Designing a minibinder against bacterial demethylmenaquinone methyltransferase

The target is a bacterial demethylmenaquinone methyltransferase, with this sequence: MNKDDTPELFSVIAKNYDFLNHLLSFNLDRAWRQRLVSLSCFQPDSRILDVCTGTGDIAIEFARRGAHDVTGLDLSAGMLARAQQKIEKLNLATIIKLETGSALNLPYADMTFDLVTIGFGLRNLPNYAQGISEMARVLKPLGRLFILEFSLPPDKLTYGFYSLYLKNYLPLAGRLFSGSARAYSYLASSIFSFLKPEEVISLMRQSGLGNLSCLNLTAGVVTIYSAQK

The starting minibinder has this sequence: QSPREEFFELFFEFMEHLLNGDNDGAKEVFEELLEIIKKADDDDKELYAFFLFLFASASDDDNEIFPYIRKKLFFALFRSR

The two are predicted to dock like this:
Amino acid sequence: MNKDDTPELFSVIAKNYDFLNHLLSFNLDRAWRQRLVSLSCFQPDSRILDVCTGTGDIAIEFARRGAHDVTGLDLSAGMLARAQQKIEKLNLATIIKLETGSALNLPYADMTFDLVTIGFGLRNLPNYAQGISEMARVLKPLGRLFILEFSLPPDKLTYGFYSLYLKNYLPLAGRLFSGSARAYSYLASSIFSFLKPEEVISLMRQSGLGNLSCLNLTAGVVTIYSAQK
Amino acid sequence: QSPREEFFELFFEFMEHLLNGDNDGAKEVFEELLEIIKKADDDDKELYAFFLFLFASASDDDNEIFPYIRKKLFFALFRSR
């Protein structure tokens, strides 16, 4: 992504944010986040950190499911301002606390959280191993890490159509119909350049985590990775 | 030909119509896509919705096809009974 495109890309992302949130929140991304929260089997008093929280959707799902102590962390003050507004409208401000910070240098002591999550943020980090290592560091013993991220479908037929769509048709459609070709091109490039599931598992293992697993959702379009310290 | 293969072939036909500015042809093929979606199991519904919602979410105030797509897709995927 070109440095000079950052203000334009932010504007395009902001226009498409409501679009993605509208459809994804009603359809697939809400279901994916609900599945992550269900798999976590958290307790109400679990101390939960949602890394790269964005506008707070995973944190909000935890709170709605009965969590009492959720921290959402993101580097973007603008995203956190939107998350704060949503949290206040939902009367969840006593449960969810938002903090500015980097996933590569989490501003927390070792062994602080029972549960750490990251949804659709890992692929955007400049250093995947460092991000995973930091999330592992802040986990208590027996604490659990859940990663939700786009992945590549393992079925050859589905992969072929998926690849053609994301690399060619979707950026073109974004250009023609919404003026967001750069956002969709970034989405495609970030998905195809990201780690294979085996490599994510390997990095989690290298960070000292065990009980490693992954679960494909939506024919492998997304994957939930889980691990325990 | 599997239902998933049929979906993808029709989906790309649908995209070709839209790229050529043929909204009427696109709507006709989209109705065929909806019938496949209605008959699909939950896993395939999710996959088909992923392809369609990334496309159908594009908003252009001057192009009526996108509100049409969003409305029909919502009923096909998430209508409660």

All the structures and binding effects we discuss here are predicted by computation, and none has been measured.

We begin with R4E/F78Y, with the starting design as parent. The binder's R4 hydrogen-bonds to target T158, and its F78 rests against target N27. The variant ranks far lower, with no reliable bound structure, and is discarded. Reversing a charge near the target's acidic D155 could be unfavorable, but we cannot separate that from the added hydroxyl at position 78.

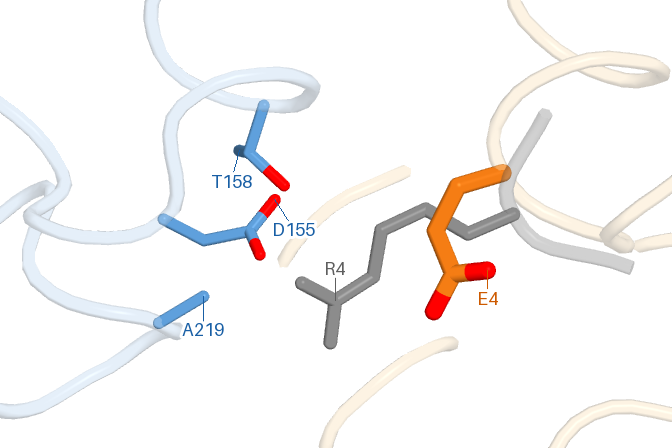
R4E near target D155, T158 and A219, with the old side chain in gray, the new one in orange and target residues in blue. Throughout, dashed lines are the polar contacts of just the one model drawn; a bond that most other predictions lack is treated as absent in the text.

Next comes E16A/F53L. On the binder's first helix, E16 lies against target Y169 and hydrogen-bonds to it, while F53, on the third helix, meets target L24. This pair comes out behind in the prediction, so the parent stays. Alanine makes no lasting contact, and leucine shifts to target L23 and F26. Binder R4 gains a salt bridge to target D155, but that may not make up for losing the bond to Y169.

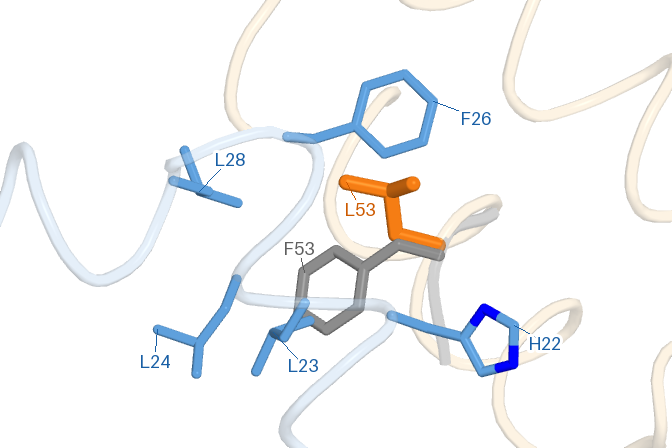
F53L among target H22, L23, L24, F26 and L28.

In E46R/D60S, the binder's E46 touches target L28 and hydrogen-bonds to T218, and its loop residue D60 only grazes target F177. The substitutions are predicted to impair binding and are dropped. Serine bonds to the backbone of F177, but arginine, though still against T218, loses both the hydrogen bond and L28. Binder E16 also loses its bond to target Y169, so the cost may be spread across the interface.

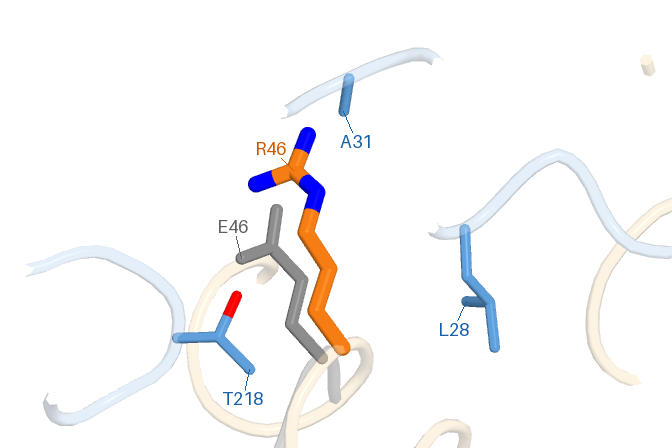
E46R beside target L28, A31 and T218.

Now consider F11I/A58I. Binder F11 leans on target Y165, and A58, on the third helix, hardly reaches target F177 and S178. The design ranks much lower, with no dependable model of the complex, and we keep the parent. Isoleucine branches close to the backbone, which might fit poorly at either helical site.

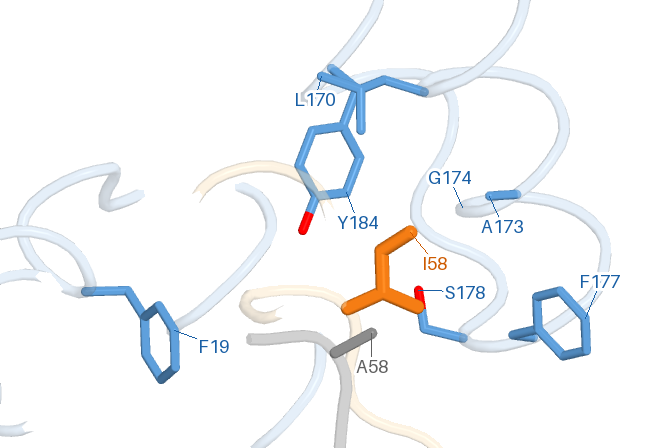
A58I with target L170, A173, G174, F177 and Y184 around it.

The next step is M15Q/A49N. The binder's M15 lies against target Y165 and Y169, and its A49 brushes target L28. The prediction puts this variant far behind, without a convincing complex, and it is set aside. Both substitutions bring polar amides to largely nonpolar surroundings, where shedding water is probably costly.

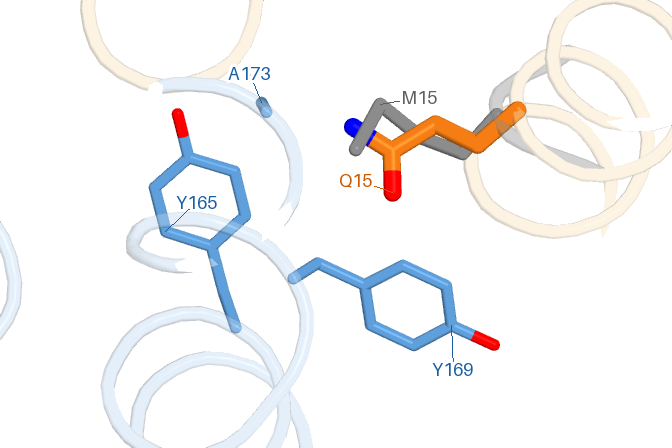
M15Q near target Y165, Y169 and A173.

With F53G/L73M we return to binder F53 and its contact with target L24, while L73, on the fourth helix, has no lasting contact. This design ranks higher and becomes the parent. Glycine just skims target L24 and S25, and methionine stays off the target, but binder S57 now meets L24 and L77 meets F26. Removing the ring may let this edge settle closer, although an indirect effect of M73 is also possible.

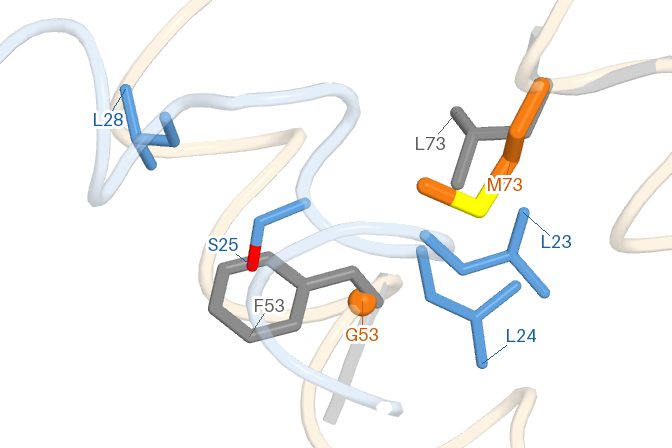
F53G and L73M, shown with target L23, L24, S25 and L28.

On that parent we try D43N/A58M, both in the third helix. Binder D43 hydrogen-bonds to the backbone of target A219, and A58 still has only a glancing contact with target F177 and S178. The pair is predicted to improve binding, and we carry both forward. Asparagine keeps the hydrogen bond, while methionine reaches target L170, A173, G174, F177 and Y184. Filling this hydrophobic hollow is the likeliest source of the gain, though the substitutions are not tested apart. Methionine's flexible, unbranched chain may fit where the earlier isoleucine could not.

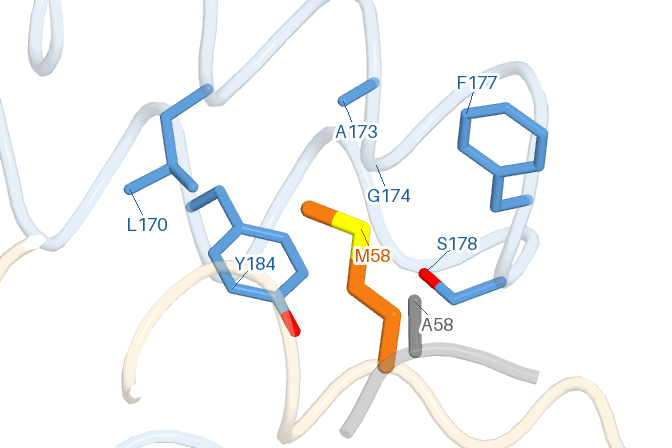
A58M with target L170, A173, G174, F177, S178 and Y184.

F11L/D60P changes the binder ring that leans on target Y165 and the loop aspartate that grazes target F177. It ranks lower, and the parent is retained. Leucine still touches Y165, and proline sits against F177. However, binder L54 loses its contact with Y165, and the backbone of F55 loses its hydrogen bond to that tyrosine. Perhaps the rigid proline or the smaller leucine shifts how the third helix sits.

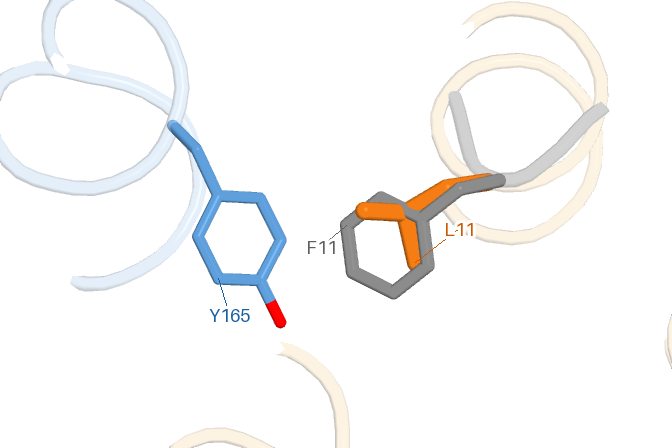
F11L beside target Y165.

We turn to E46S/D60L, replacing the binder glutamate that meets target L28 and T218, along with the same loop aspartate near F177. The prediction is essentially level with the parent, which stays. Serine gives up L28 but keeps the hydrogen bond to T218, and leucine finds target I13. Set beside the arginine variant, this suggests that the bond matters more than side-chain length, though position 60 differs too.

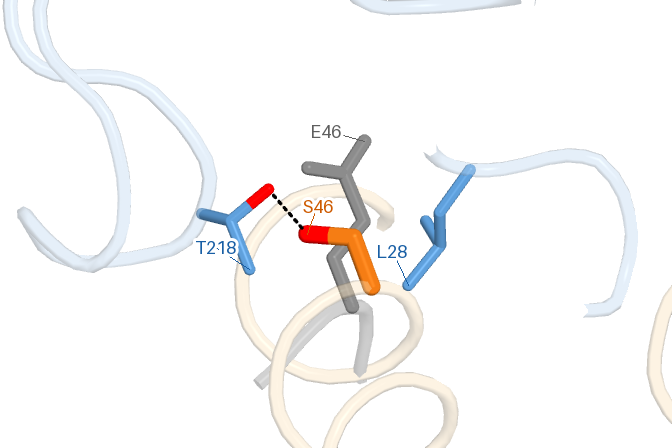
E46S next to target L28 and T218.

In R4H/L47Q, both original binder residues meet target T158: R4 through a hydrogen bond, and L47 through packing that extends to A219. The variant falls far behind in the prediction, yields no trustworthy bound structure and is not kept. Histidine has less reach than arginine, and glutamine makes a nonpolar contact polar. Either could be responsible.

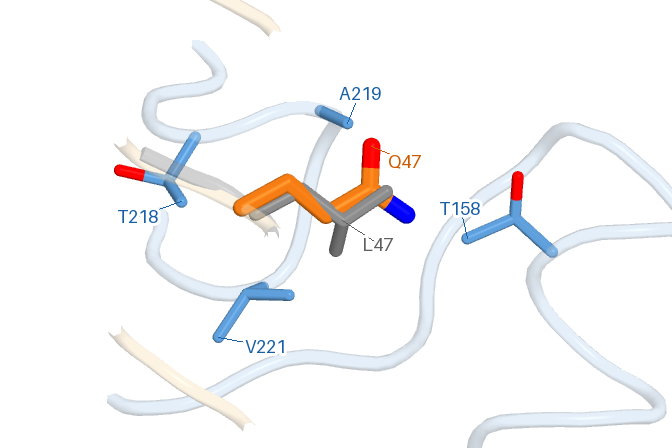
L47Q near target T158, T218, A219 and V221.

Then we have E16Y/F51A. Binder E16 bonds to target Y169, and F51 nestles among target F161, Y162 and Y165, with its backbone hydrogen-bonded to Y165. The predicted effect on binding is a large impairment, so the parent stands. The new tyrosine finds no stable partner, and alanine keeps only the backbone bond. Binder L18 and L19 lose contacts as well. Emptying a space among aromatic rings is probably expensive, and the lost bond to Y169 may add to the cost.

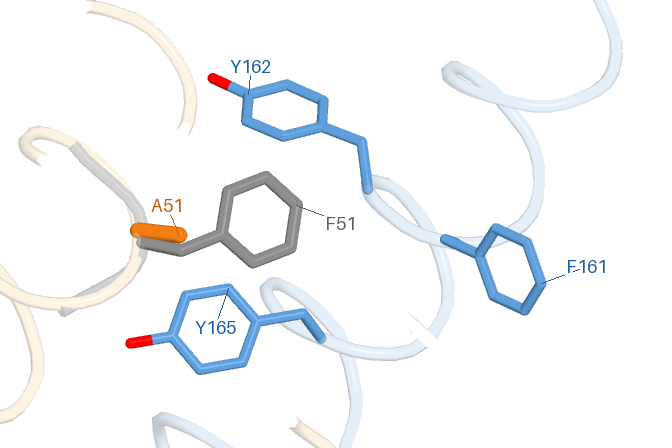
F51A with target F161, Y162 and Y165.

F50G/G53W removes one ring from the third helix and adds another. Binder F50 sits among target W32, F150, Y162 and V221, whereas G53 scarcely contacts target L23 and F26. This design ranks far lower and is discarded, with no credible complex to inspect. Glycine presumably leaves a hydrophobic pocket empty, and tryptophan may crowd an edge that accommodates a small residue well.

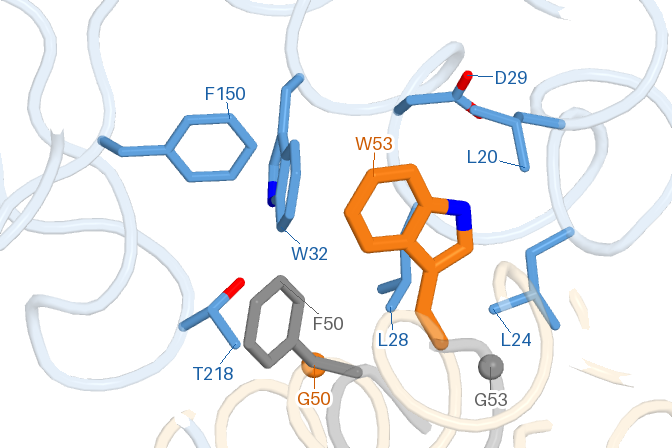
F50G and G53W, shown with target L24, L28, W32, F150 and their neighbors.

Next is S59G/R70K. The binder's loop residue S59 lightly touches target H22, and R70, on the fourth helix, lightly touches target F26. The pair comes out ahead in the prediction, giving us a new parent. Lysine now lies against target L24, glycine skims L20 and F177, and binder S57 loses its contact with H22. Lysine's hydrocarbon stem may suit the leucine, or glycine may ease the turn, but these modest contact changes do not settle the cause.

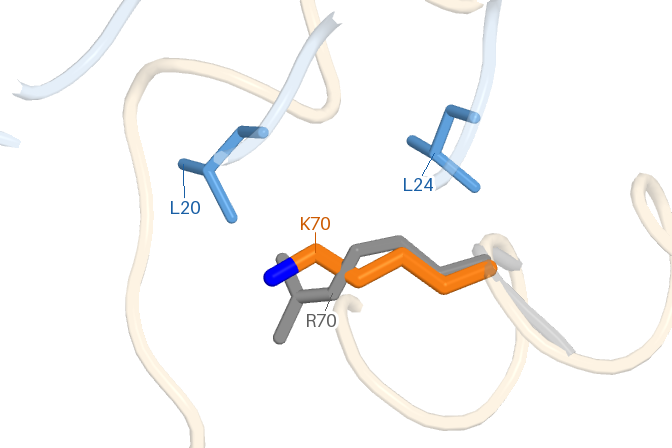
R70K near target L20 and L24.

In K38E/F66L, binder K38, on the second helix, has no consistent target contact, while F66, on the fourth, rests against target F177. The result ranks lower and is dropped. Neither new side chain holds a contact, although binder N63 now meets F177 and A56 meets F26. Losing the ring-to-ring contact is a plausible cause, but the charge reversal could also matter.

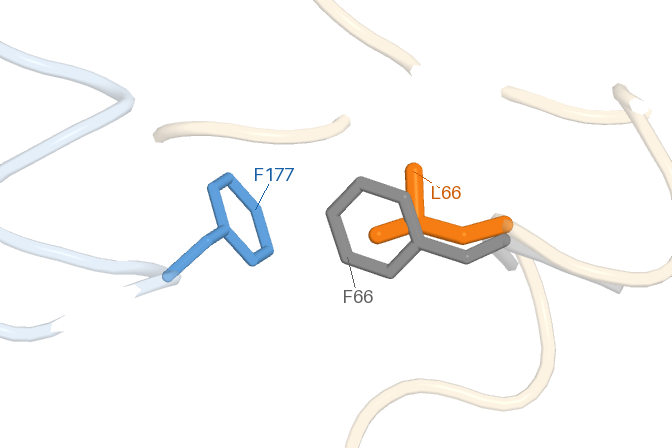
F66L beside target F177.

S57G/F66L replaces that same binder ring at target F177, together with a serine that only brushes target L20 and Y184. It too is predicted to impair binding, leaving the parent in place. The glycine backbone bonds to target H22, but L66 again makes no lasting contact, and binder L18 loses F177 as well. Seeing a decline with different companion substitutions strengthens the case for phenylalanine at 66.

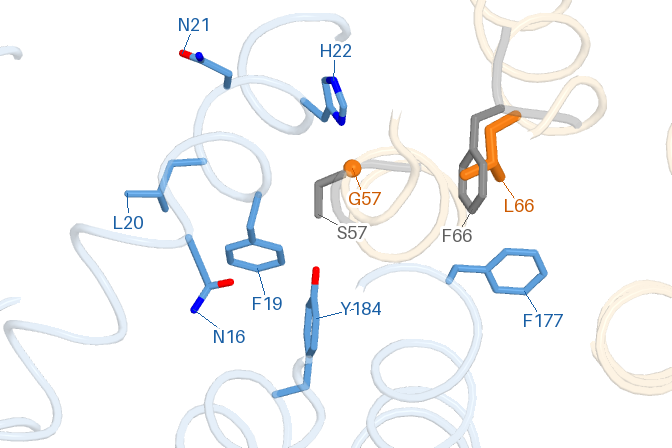
S57G and F66L, shown with target L20, H22, F177, Y184 and their neighbors.

Now take L54N/S80Q. Binder L54 lies against target Y165 and L170, and S80, in the tail, makes no regular contact. This variant lands well behind the parent in the prediction and is not retained. Glutamine stays clear of the target. Asparagine still touches Y165 and L170 and adds a backbone bond to target L23, but binder F50 loses F150 and F55 loses its bond to Y165. An amide in this greasy site probably costs more than the new bond repays.

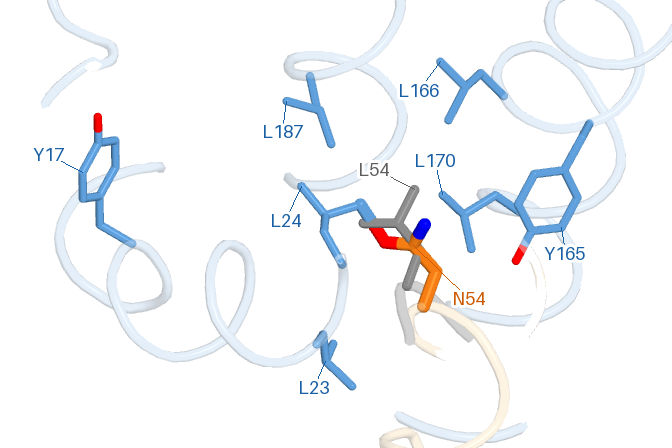
L54N among target L23, Y165, L166, L170 and L187.

In E6K/F55V, binder E6 has no persistent target contact, while F55 covers target A173 and F177 and bonds through its backbone to Y165. The ranking is about unchanged, and we keep the parent. Lysine stays off the target, and valine preserves the backbone bond but loses the packing. The ring may be dispensable because binder M58 also covers A173 and F177.

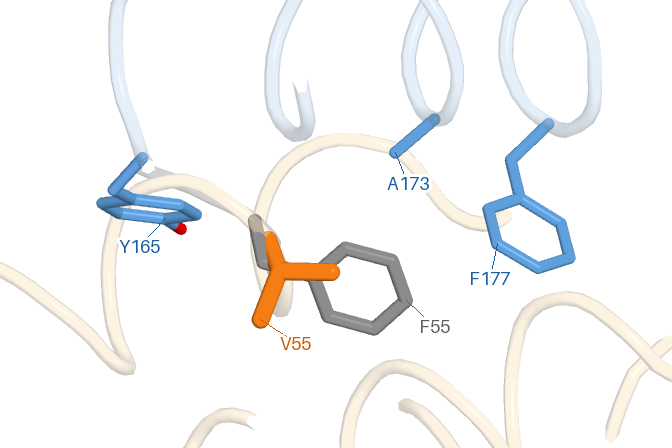
F55V near target Y165, A173 and F177.

The best design overall therefore carries D43N/F53G/A58M/S59G/R70K/L73M. It ranks far higher than the starting design, and its interface is predicted with confidence.

Its sequence is: QSPREEFFELFFEFMEHLLNGDNDGAKEVFEELLEIIKKADDNDKELYAFFLGLFASMGDDDNEIFPYIKKKMFFALFRSR

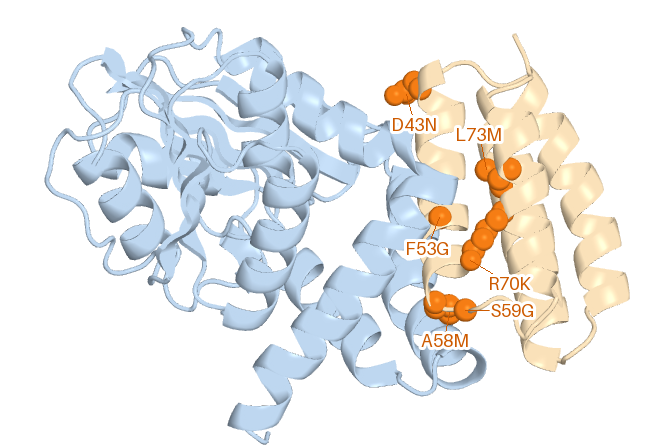
The final complex, with the target in pale blue, the binder in pale orange and side chains that differ from the start as orange spheres.

So what does this target want? Bearing in mind that every step changes two residues, the predictions favor a hydrophobic core supplied by the binder's third helix. That means rings at F50, for target W32, F150, Y162 and V221, and at F51, for target F161, Y162 and Y165. It also means leucines at 47 and 54, and a flexible methionine at 58 reaching toward target L170 and Y184. Alongside, binder F11 and M15 cover the target's tyrosines, joined by the untested F8 and F12, and an aromatic residue at 66 meets target F177.

Around this core, the predictions favor hydrogen bonds from binder R4 to target T158, E16 to Y169, position 43 to the A219 backbone, and position 46 to T218, where glutamate or serine appears to serve. Glycines at 53 and 59 and lysine at 70 accompany predicted gains, and position 55 seems to tolerate a smaller hydrophobic residue. The changes to avoid, as far as these predictions go, are polar amides at 15, 47, 49 or 54, loss of the rings at 50, 51 or 66, and probably bulk at 53 or isoleucine at 58.